The target is the ribosomal silencing factor RsfS from Lactobacillales.

Target sequence: MTTAKDKLSIIVKAADDRMGQDILALDVSRLTPLAEYFVIMHAKNDRQLQAIIEEIREKCQEAGIAIKGIEGKDGGKWILLDAYDVVVHVFHHEERVHYNLEKIWVEAPLVDISEWIAPQ

Starting minibinder: PSTIEEFFEKGKNLNSKNLEEVISLLKQLIEEAKKSKDPKKELKKVGQAAVIVFLMAAPKSPEAGDKFMEIMLEELEKAAKELGVDIYDN

Here is the predicted structure of the unmutated complex.
């Protein structure tokens, strides 16, 4: 019932509702069998990071989207939320700068998410 | 299964017990890239695959993930230098 693109829109909107920063959606379907989309963002602090994860979990539950698991690294400053064909990475701001993710993702196509992000 | 398929399959569940096997698969992918028709293009694909495995594995198995990242960067940089390519640049 729910496509990967539908899951992506729900997840991005939920993250934006909690002010997820610099949200990127990457089409990884031609790079790996492990997922169709990776979503990467950061939060300015630990409280916001948790709020983003909780909002995504809540909206997924309301939409009947299964979550395989939620894992954390670096004391919870990097959280992975695995929704099967959509995998979400939420970093604390400092951890995102540390890993310099934009350079790592040079070849992955970006998904246009502008219609799901509130104007500002 | 192909080397890349086995790399993803084993790498998605990276842990201390299979780290050496996943690294061996990475090295095999690098050697296949070097022998390919377009080594620069194939090495970039191997680099992306390795980063994907790291991102999937590190939150689940942080110690193995950190070791994998260290080794993958060393091996990819060595291969990139040998081929005269920059795997972090388009």
């Amino acid at each position: 019932m729910t496509t990967a693109k539908d899951k992506l829109s729900i997840i991005v909107k939920a993250a934006d509702d909690r002010m997820g920063q610099d949200i990127l959606a990457l089409d990884v379907s031609r790079l790996t069998p492990l997922a169709e989309y990776f979503v990467i963002m950061h939060a300015k602090n630990d409280r916001q990071l948790q709020a983003i994860i909780e909002e995504i979990r809540e909206k997924c539950q309301e939409a009947g989207i299964a979550i395989k698991g939620i894992e954390g690294k670096d004391g919870g400053k990097w959280i992975l939320l695995d929704a099967y064909d959509v995998v979400v990475h939420v970093f604390h701001h400092e951890e995102r700068v540390h890993y310099n993710l934009e350079k790592i993702w040079v070849e992955a196509p970006l998904v246009d998410i502008s219609e799901w992000i509130a104007p500002q | 299964p192909s080397t890349i398929e086995e790399f993803f399959e084993k790498g998605k569940n990276l842990n201390s017990k299979n780290l050496e096997e996943v690294i061996s698969l990475l090295k095999q992918l690098i050697e296949e890239a070097k022998k390919s028709k377009d080594p620069k293009k194939e090495l970039k694909k191997v680099g992306q695959a390795a980063v994907i495995v790291f991102l999937m594995a590190a939150p689940k198995s942080p110690e193995a993930g950190d070791k994998f990242m260290e080794i993958m960067l060393e091996e990819l940089e060595k291969a990139a230098k040998e081929l005269g390519v920059d795997i972090y640049d388009n």

Every structure and binding change here is a computational prediction, not an observation.

Q: True or false: the Q48M/L55Y/K60M/D89W candidate is predicted to bind less tightly than the starting design.

A: True. On binder helix 3, Tyr55 keeps leucine's partners and adds target Ile40 and Leu101, while Met48 settles against target Leu31 and Trp105. The binder's loop residue Trp89 reaches target Val106. These added contacts do not explain the loss, and the starting design remains the parent sequence.

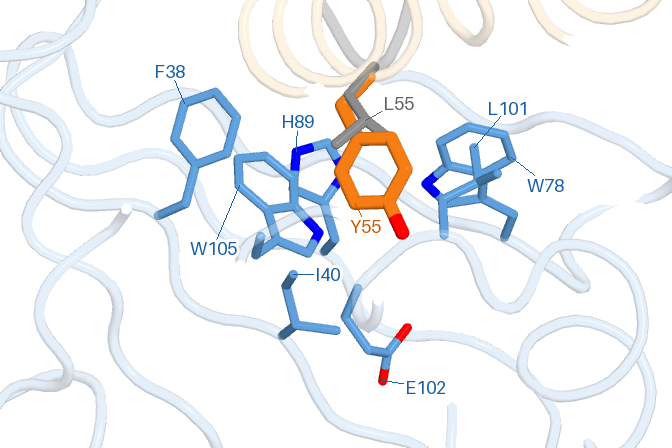
L55Y, with the old side chain gray, the new one orange, and target residues including Phe38, Ile40 and Trp78 blue. Each close-up shows one of several predicted models, with close polar atoms joined by dashes; only those that persist from model to model count as bonds in the text.

Q: Does V51Y/L55I/M56R/A58G make the binder stickier in the model?

A: No, far less sticky, with no reliable binding arrangement. All four swaps fall on helix 3. One possible cause is Arg56, which brings a charge to where methionine lay against the target's nonpolar Phe38 and Val87.

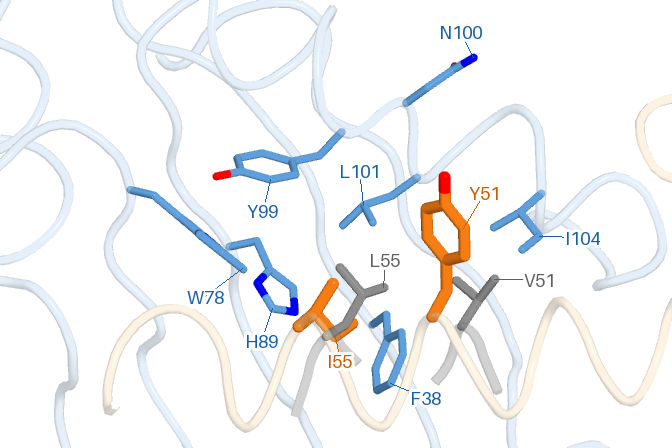
L55I and V51Y near target Phe38, Trp78 and Ile104.

Q: Q28K/G47K/F54Y/M69F: keep or toss?

A: Keep; predicted binding improves, and this becomes the parent sequence. Tyr54 on binder helix 3 retains target Trp78, and both it and Phe69 on helix 4 trade target Tyr99 for Ile104. Aromatic rings may cover that nonpolar side chain well. Neither new lysine makes a lasting contact, though no swap can be credited alone.

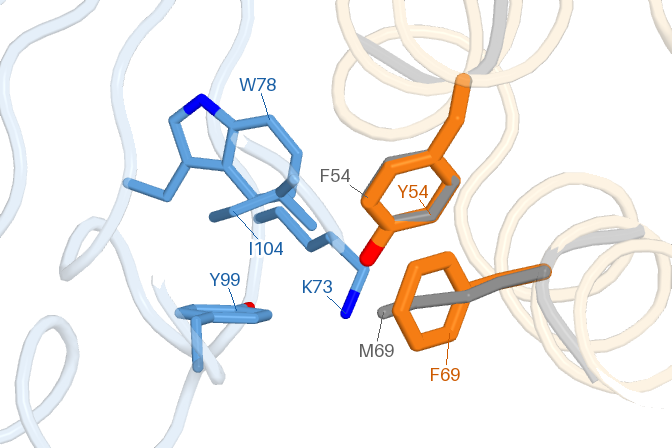
F54Y and M69F with target Trp78, Tyr99 and Ile104.

Q: What does Y54M/L73M/Y88F/N90D do to the predicted strength of the complex?

A: It weakens it greatly. Binder Met54 shifts from target Ile104 to Tyr99, although Met73 on helix 4 picks up Ile104. Binder Asp66 loses its salt bridge to target Lys73, and loop positions 88 and 90 lose their faint contacts. The parent sequence stands.

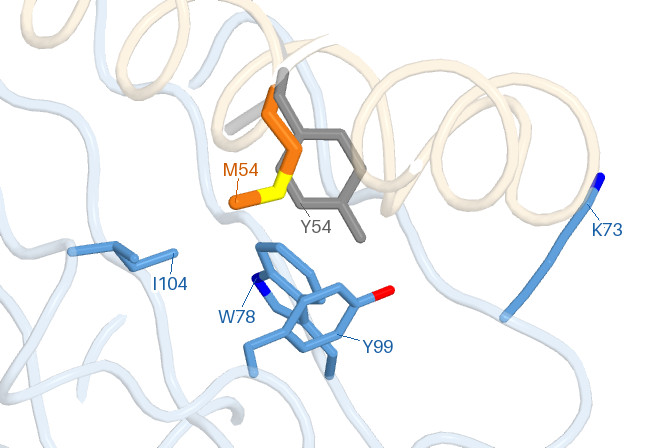
Y54M among target Trp78, Tyr99 and Ile104.

Q: True or false: Q48R/I52S/L55F/M56I binds less tightly than the parent sequence in the model.

A: True, by a wide margin. Binder Ser52 hydrogen-bonds to target Thr32 but gives up isoleucine's hold on Leu31, Phe38 and Val106. Binder Arg48 exchanges backbone hydrogen bonds for a salt bridge to target Glu107. Phe55 and Ile56 reach more of the target, apparently without making up for the lost packing.

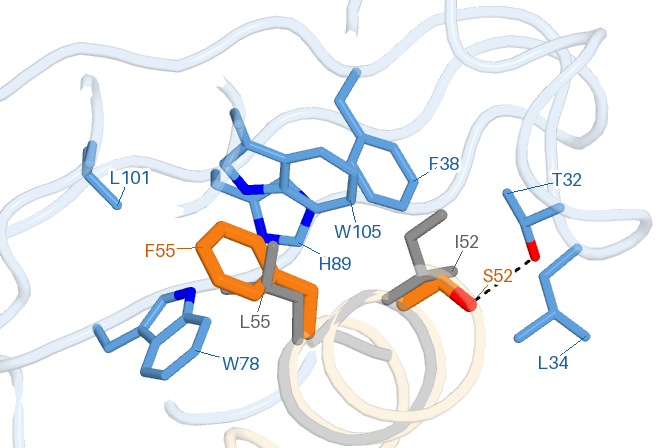
L55F and I52S near target Thr32, Phe38 and Trp78.

Q: Is the binder predicted to be stickier with I52Q/L55M/K60F/Y88E?

A: No, much less sticky, and the model cannot place it with confidence. Binder position 52 again turns polar where isoleucine met target Leu31 and Phe38. That may be costly, though the other swaps could contribute.

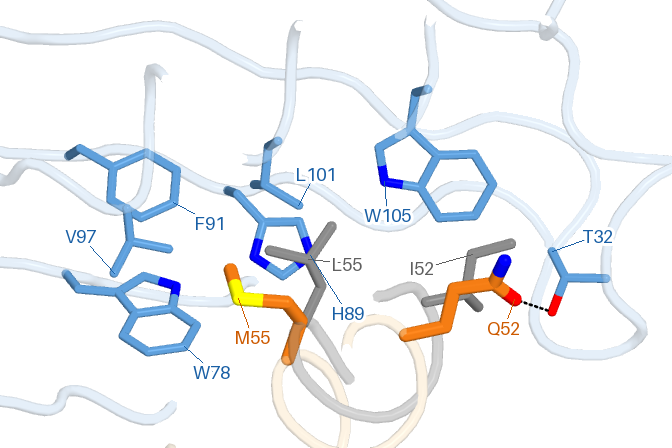
L55M and I52Q near target Thr32, Trp78 and Trp105.

Q: Keep or toss F8Y/M56F/K60E/Y88F?

A: Toss; computed binding falls sharply. Tyr8 on binder helix 1 stays on the target's Thr32–Leu34 loop and adds a hydrogen bond to the Leu31 backbone, while Phe56 adds target Leu34. However, binder Glu60 puts a negative charge beside target Glu71, where lysine sat, and repulsion is a plausible cost.

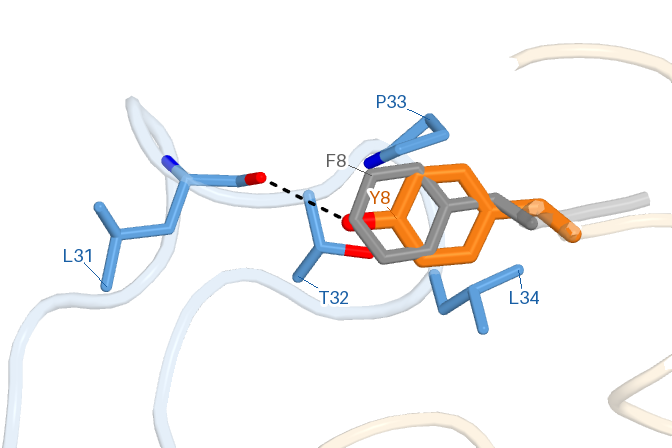
F8Y against target Leu31, Thr32, Pro33 and Leu34.

Q: How does K47N/Y54Q/A58R/Y88F change the modelled strength of the complex?

A: It weakens it severely, leaving no trustworthy pose. Binder Gln54 removes the ring that lay against target Trp78 and Ile104. Binder Arg58 puts a long, positive side chain where alanine met target Lys73 and Trp78, which could cause crowding or repulsion.

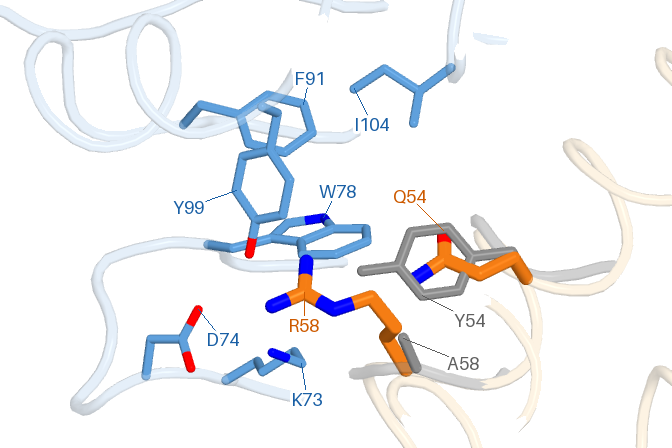
Y54Q and A58R laid onto the parent's pose near target Lys73, Trp78 and Ile104.

Q: True or false: F8Y/K47M/V51T/N90D is expected to bind less tightly than the parent sequence.

A: True. Binder Tyr8 again hydrogen-bonds to the backbone of target Leu31. Thr51 on helix 3 still touches target Ile104, but its hydroxyl may suit that greasy neighbor less than valine's methyl does. Otherwise the contacts offer little explanation.

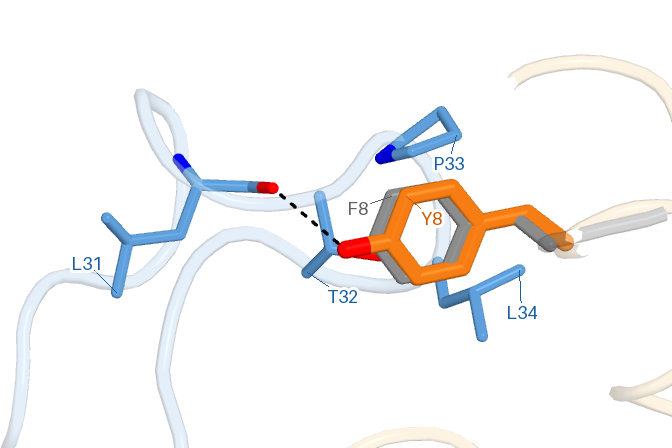
F8Y beside the target loop from Leu31 to Leu34.

Q: Does Q48V/L55Q/P62W/Y88W give a stickier binder in the model?

A: No, a far less sticky one. Binder Val48 cannot make glutamine's hydrogen bonds to the backbone of target Trp105 and Glu107. Gln55 loses target Phe38 and brings a polar group into largely nonpolar surroundings. Trp62 on helix 4 gives up proline's contact with target Lys73.

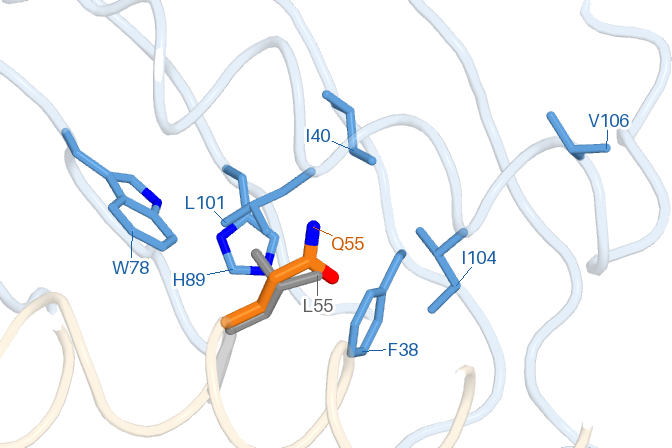
L55Q among target Phe38, Trp78 and Leu101.

Q: F8Q/P59K/F69H/Y88R: keep or toss?

A: Toss; predicted binding is far worse, with no dependable arrangement of the complex. The binder loses Phe8 from the target's Thr32–Leu34 loop, Pro59 from target Trp78 and Leu80, and Phe69 from target Ile104. Making all these sites more polar at once probably sacrifices too much nonpolar contact.

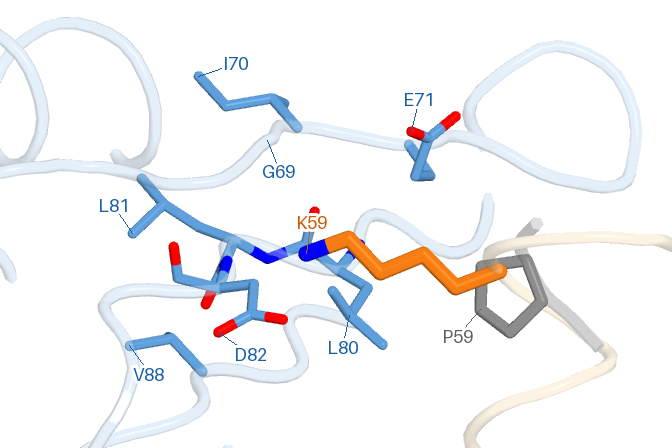
P59K laid onto the parent's pose near target Glu71, Leu80 and Asp82.

Q: What is K12R/P59A/L73I/N90K predicted to do to the strength of the complex?

A: Weaken it. Arg12 on binder helix 1 keeps target Leu34, and Ile73 rests on target Lys103. Ala59, late in helix 3, keeps target Glu71 but loses Trp78 and Leu80, suggesting that proline's ring fills space a methyl cannot. Binder Lys60 also ends up near the like-charged target Lys68.

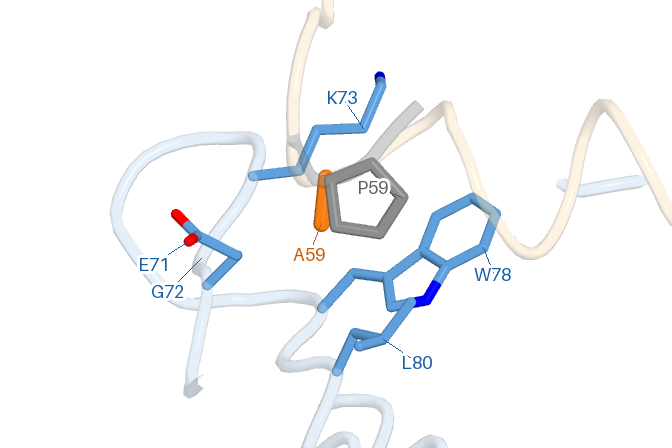
P59A with target Glu71, Trp78 and Leu80.

Q: True or false: I52W/Y54W/K60N/D89Q has weaker computed binding than the parent sequence.

A: True. Binder Trp52 adds target Val28, while Trp54 trades target Ile104 for Tyr99 and Leu101. Between them, binder Leu55 loses target Trp78, so the bulky rings may disturb their neighbor's fit. Binder Asn60 only grazes target Glu71.

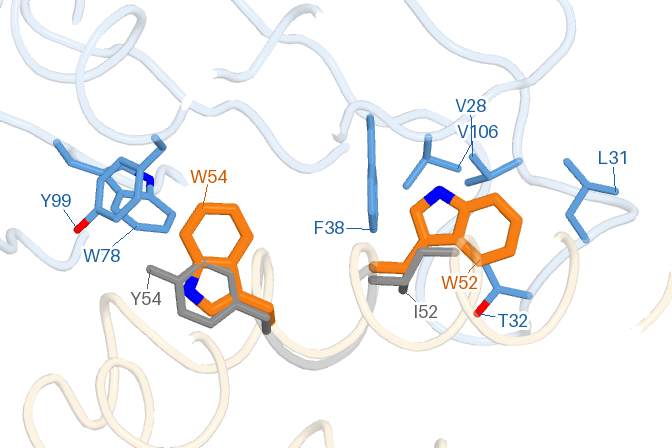
I52W and Y54W near target Val28, Phe38, Trp78 and Tyr99.

Q: Does the model find the binder stickier with F8L/K47F/Y88S/D89S?

A: No, far less sticky, and its placement is uncertain. Of the replaced binder residues, only Phe8 had firm contacts, on target Thr32, Pro33 and Leu34. A flat ring may fit that loop better than leucine does, but this candidate cannot single it out.

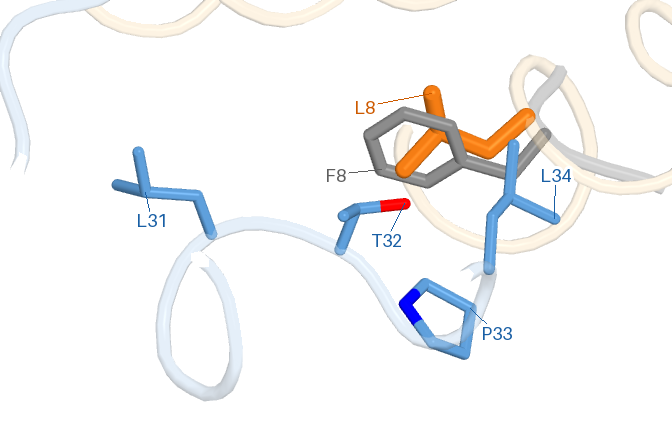
F8L laid onto the parent's pose beside target Thr32, Pro33 and Leu34.

Q: Should we keep or toss F8H/A49N/V51L/A58G?

A: Keep; modelled binding improves, giving a new parent sequence. Binder His8 preserves the ring's packing and hydrogen-bonds to target Thr32. The longer Leu51 reaches target Trp105 as well as Ile104, while Asn49 and Gly58 only brush the target. Binder Lys47 now forms a salt bridge with target Glu107, and Gln48 gains packing and a hydrogen bond with target Trp105. The gain belongs to the set, since A58G also appeared in a much poorer candidate.

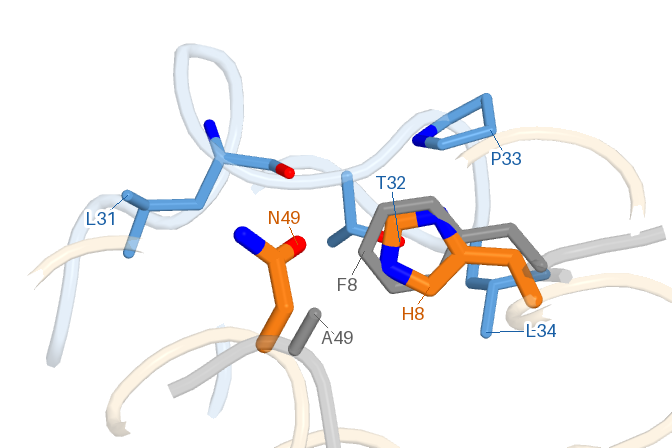
F8H and A49N by target Leu31, Thr32, Pro33 and Leu34.

Q: What does L51F/L55G/Y88D/N90Y do to the computed strength of the complex?

A: It weakens it greatly. Binder Phe51 keeps leucine's partners, but Gly55 has no side chain to fill the space among target Phe38, Trp78, His89 and Leu101. Binder Asp88 lets go of target Ile104, and Tyr90 loses a hydrogen bond to the target's Val106 backbone. The polar links from binder His8 and Lys47 also disappear.

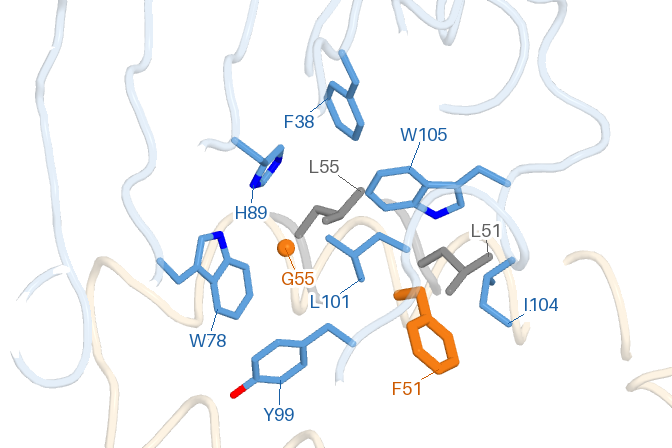
L55G and L51F among target Phe38, Trp78, Ile104 and Trp105.

Q: True or false: H8F/I52F/M56F/P59L is predicted to bind less tightly than the parent sequence.

A: True. Restoring binder Phe8 removes the hydrogen bond to target Thr32. Phe52 touches the same residues as isoleucine, Leu59 adds target Lys73, and Phe56 trades target Phe38 for Leu34. Binder Lys47 loses its salt bridge too. Extra nonpolar bulk seems not to repay these losses.

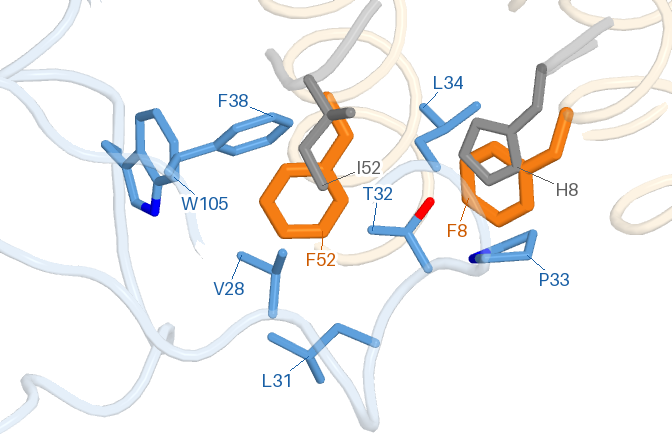
I52F and H8F near target Leu31, Thr32, Leu34 and Phe38.

Q: Is K47V/Q48Y/Y88F/N90L expected to make the binder stickier?

A: No, much less sticky. Binder Val47 loses lysine's salt bridge to target Glu107 and its hydrogen bond to the Ile104 backbone, and Leu90 loses the bond to target Val106. Binder Tyr48 finds new backbone hydrogen bonds and Lys44 takes over Glu107, but binder Ile52 slips off target Trp105 and Phe69 off target Ile104. The replacements apparently do not compensate.

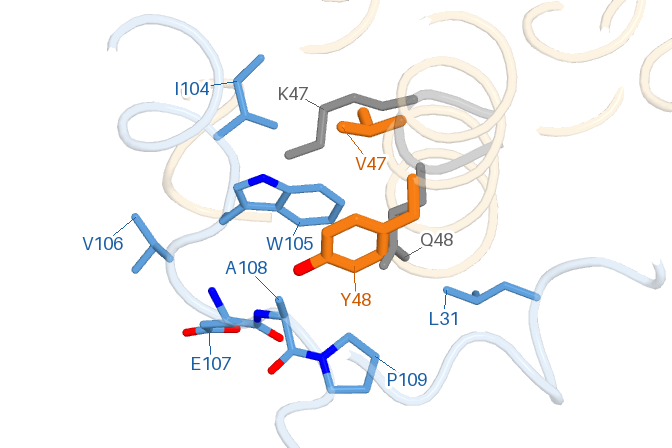
Q48Y and K47V along target Ile104 to Pro109.

The best design carries Q28K/G47K/F54Y/M69F and F8H/A49N/V51L/A58G, and is predicted to bind far better than the start, with a confidently modelled interface.

Final sequence: PSTIEEFHEKGKNLNSKNLEEVISLLKKLIEEAKKSKDPKKELKKVKQNALIVYLMAGPKSPEAGDKFFEIMLEELEKAAKELGVDIYDN

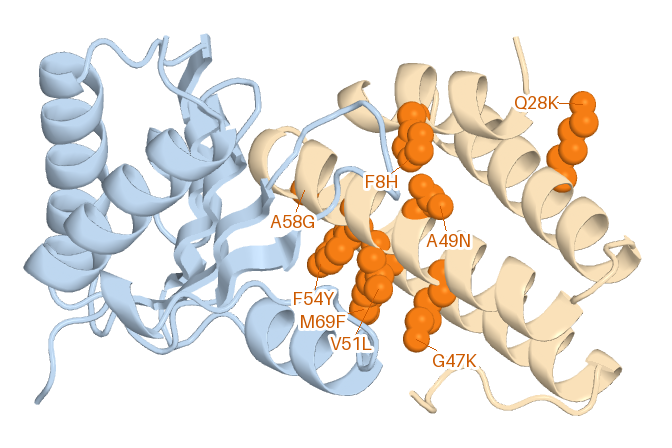
The whole final complex, with the target pale blue, the binder pale orange and side chains that differ from the start as orange spheres.

So what does RsfS want from a binder? Because swaps always came in groups, preferences at single positions are inferences. The predictions favor a core of medium-sized nonpolar side chains on binder helix 3: Leu51 on target Ile104 and Trp105, Ile52 on target Leu31 and Phe38, Leu55 between target Phe38 and Trp78, Met56 on target Val87, and Pro59 on target Trp78 and Leu80. They also favor binder rings around this core, with Tyr54 on target Trp78, Phe69 and Tyr88 on target Ile104, and His8 packing and hydrogen-bonding at target Thr32.

At the edges, the predictions favor polar binder residues with matching partners: Lys47 with target Glu107, Gln48 with target Trp105, Asn90 with the target's Val106 backbone, and Lys60 beside target Glu71. They argue against polar or tiny side chains at binder positions 52 and 55, and against a negative charge at 60. Enlarging the core is also suspect, since candidates with aromatic rings at 52, 55 or 56 all fare worse in the model, even when they touch more of the target.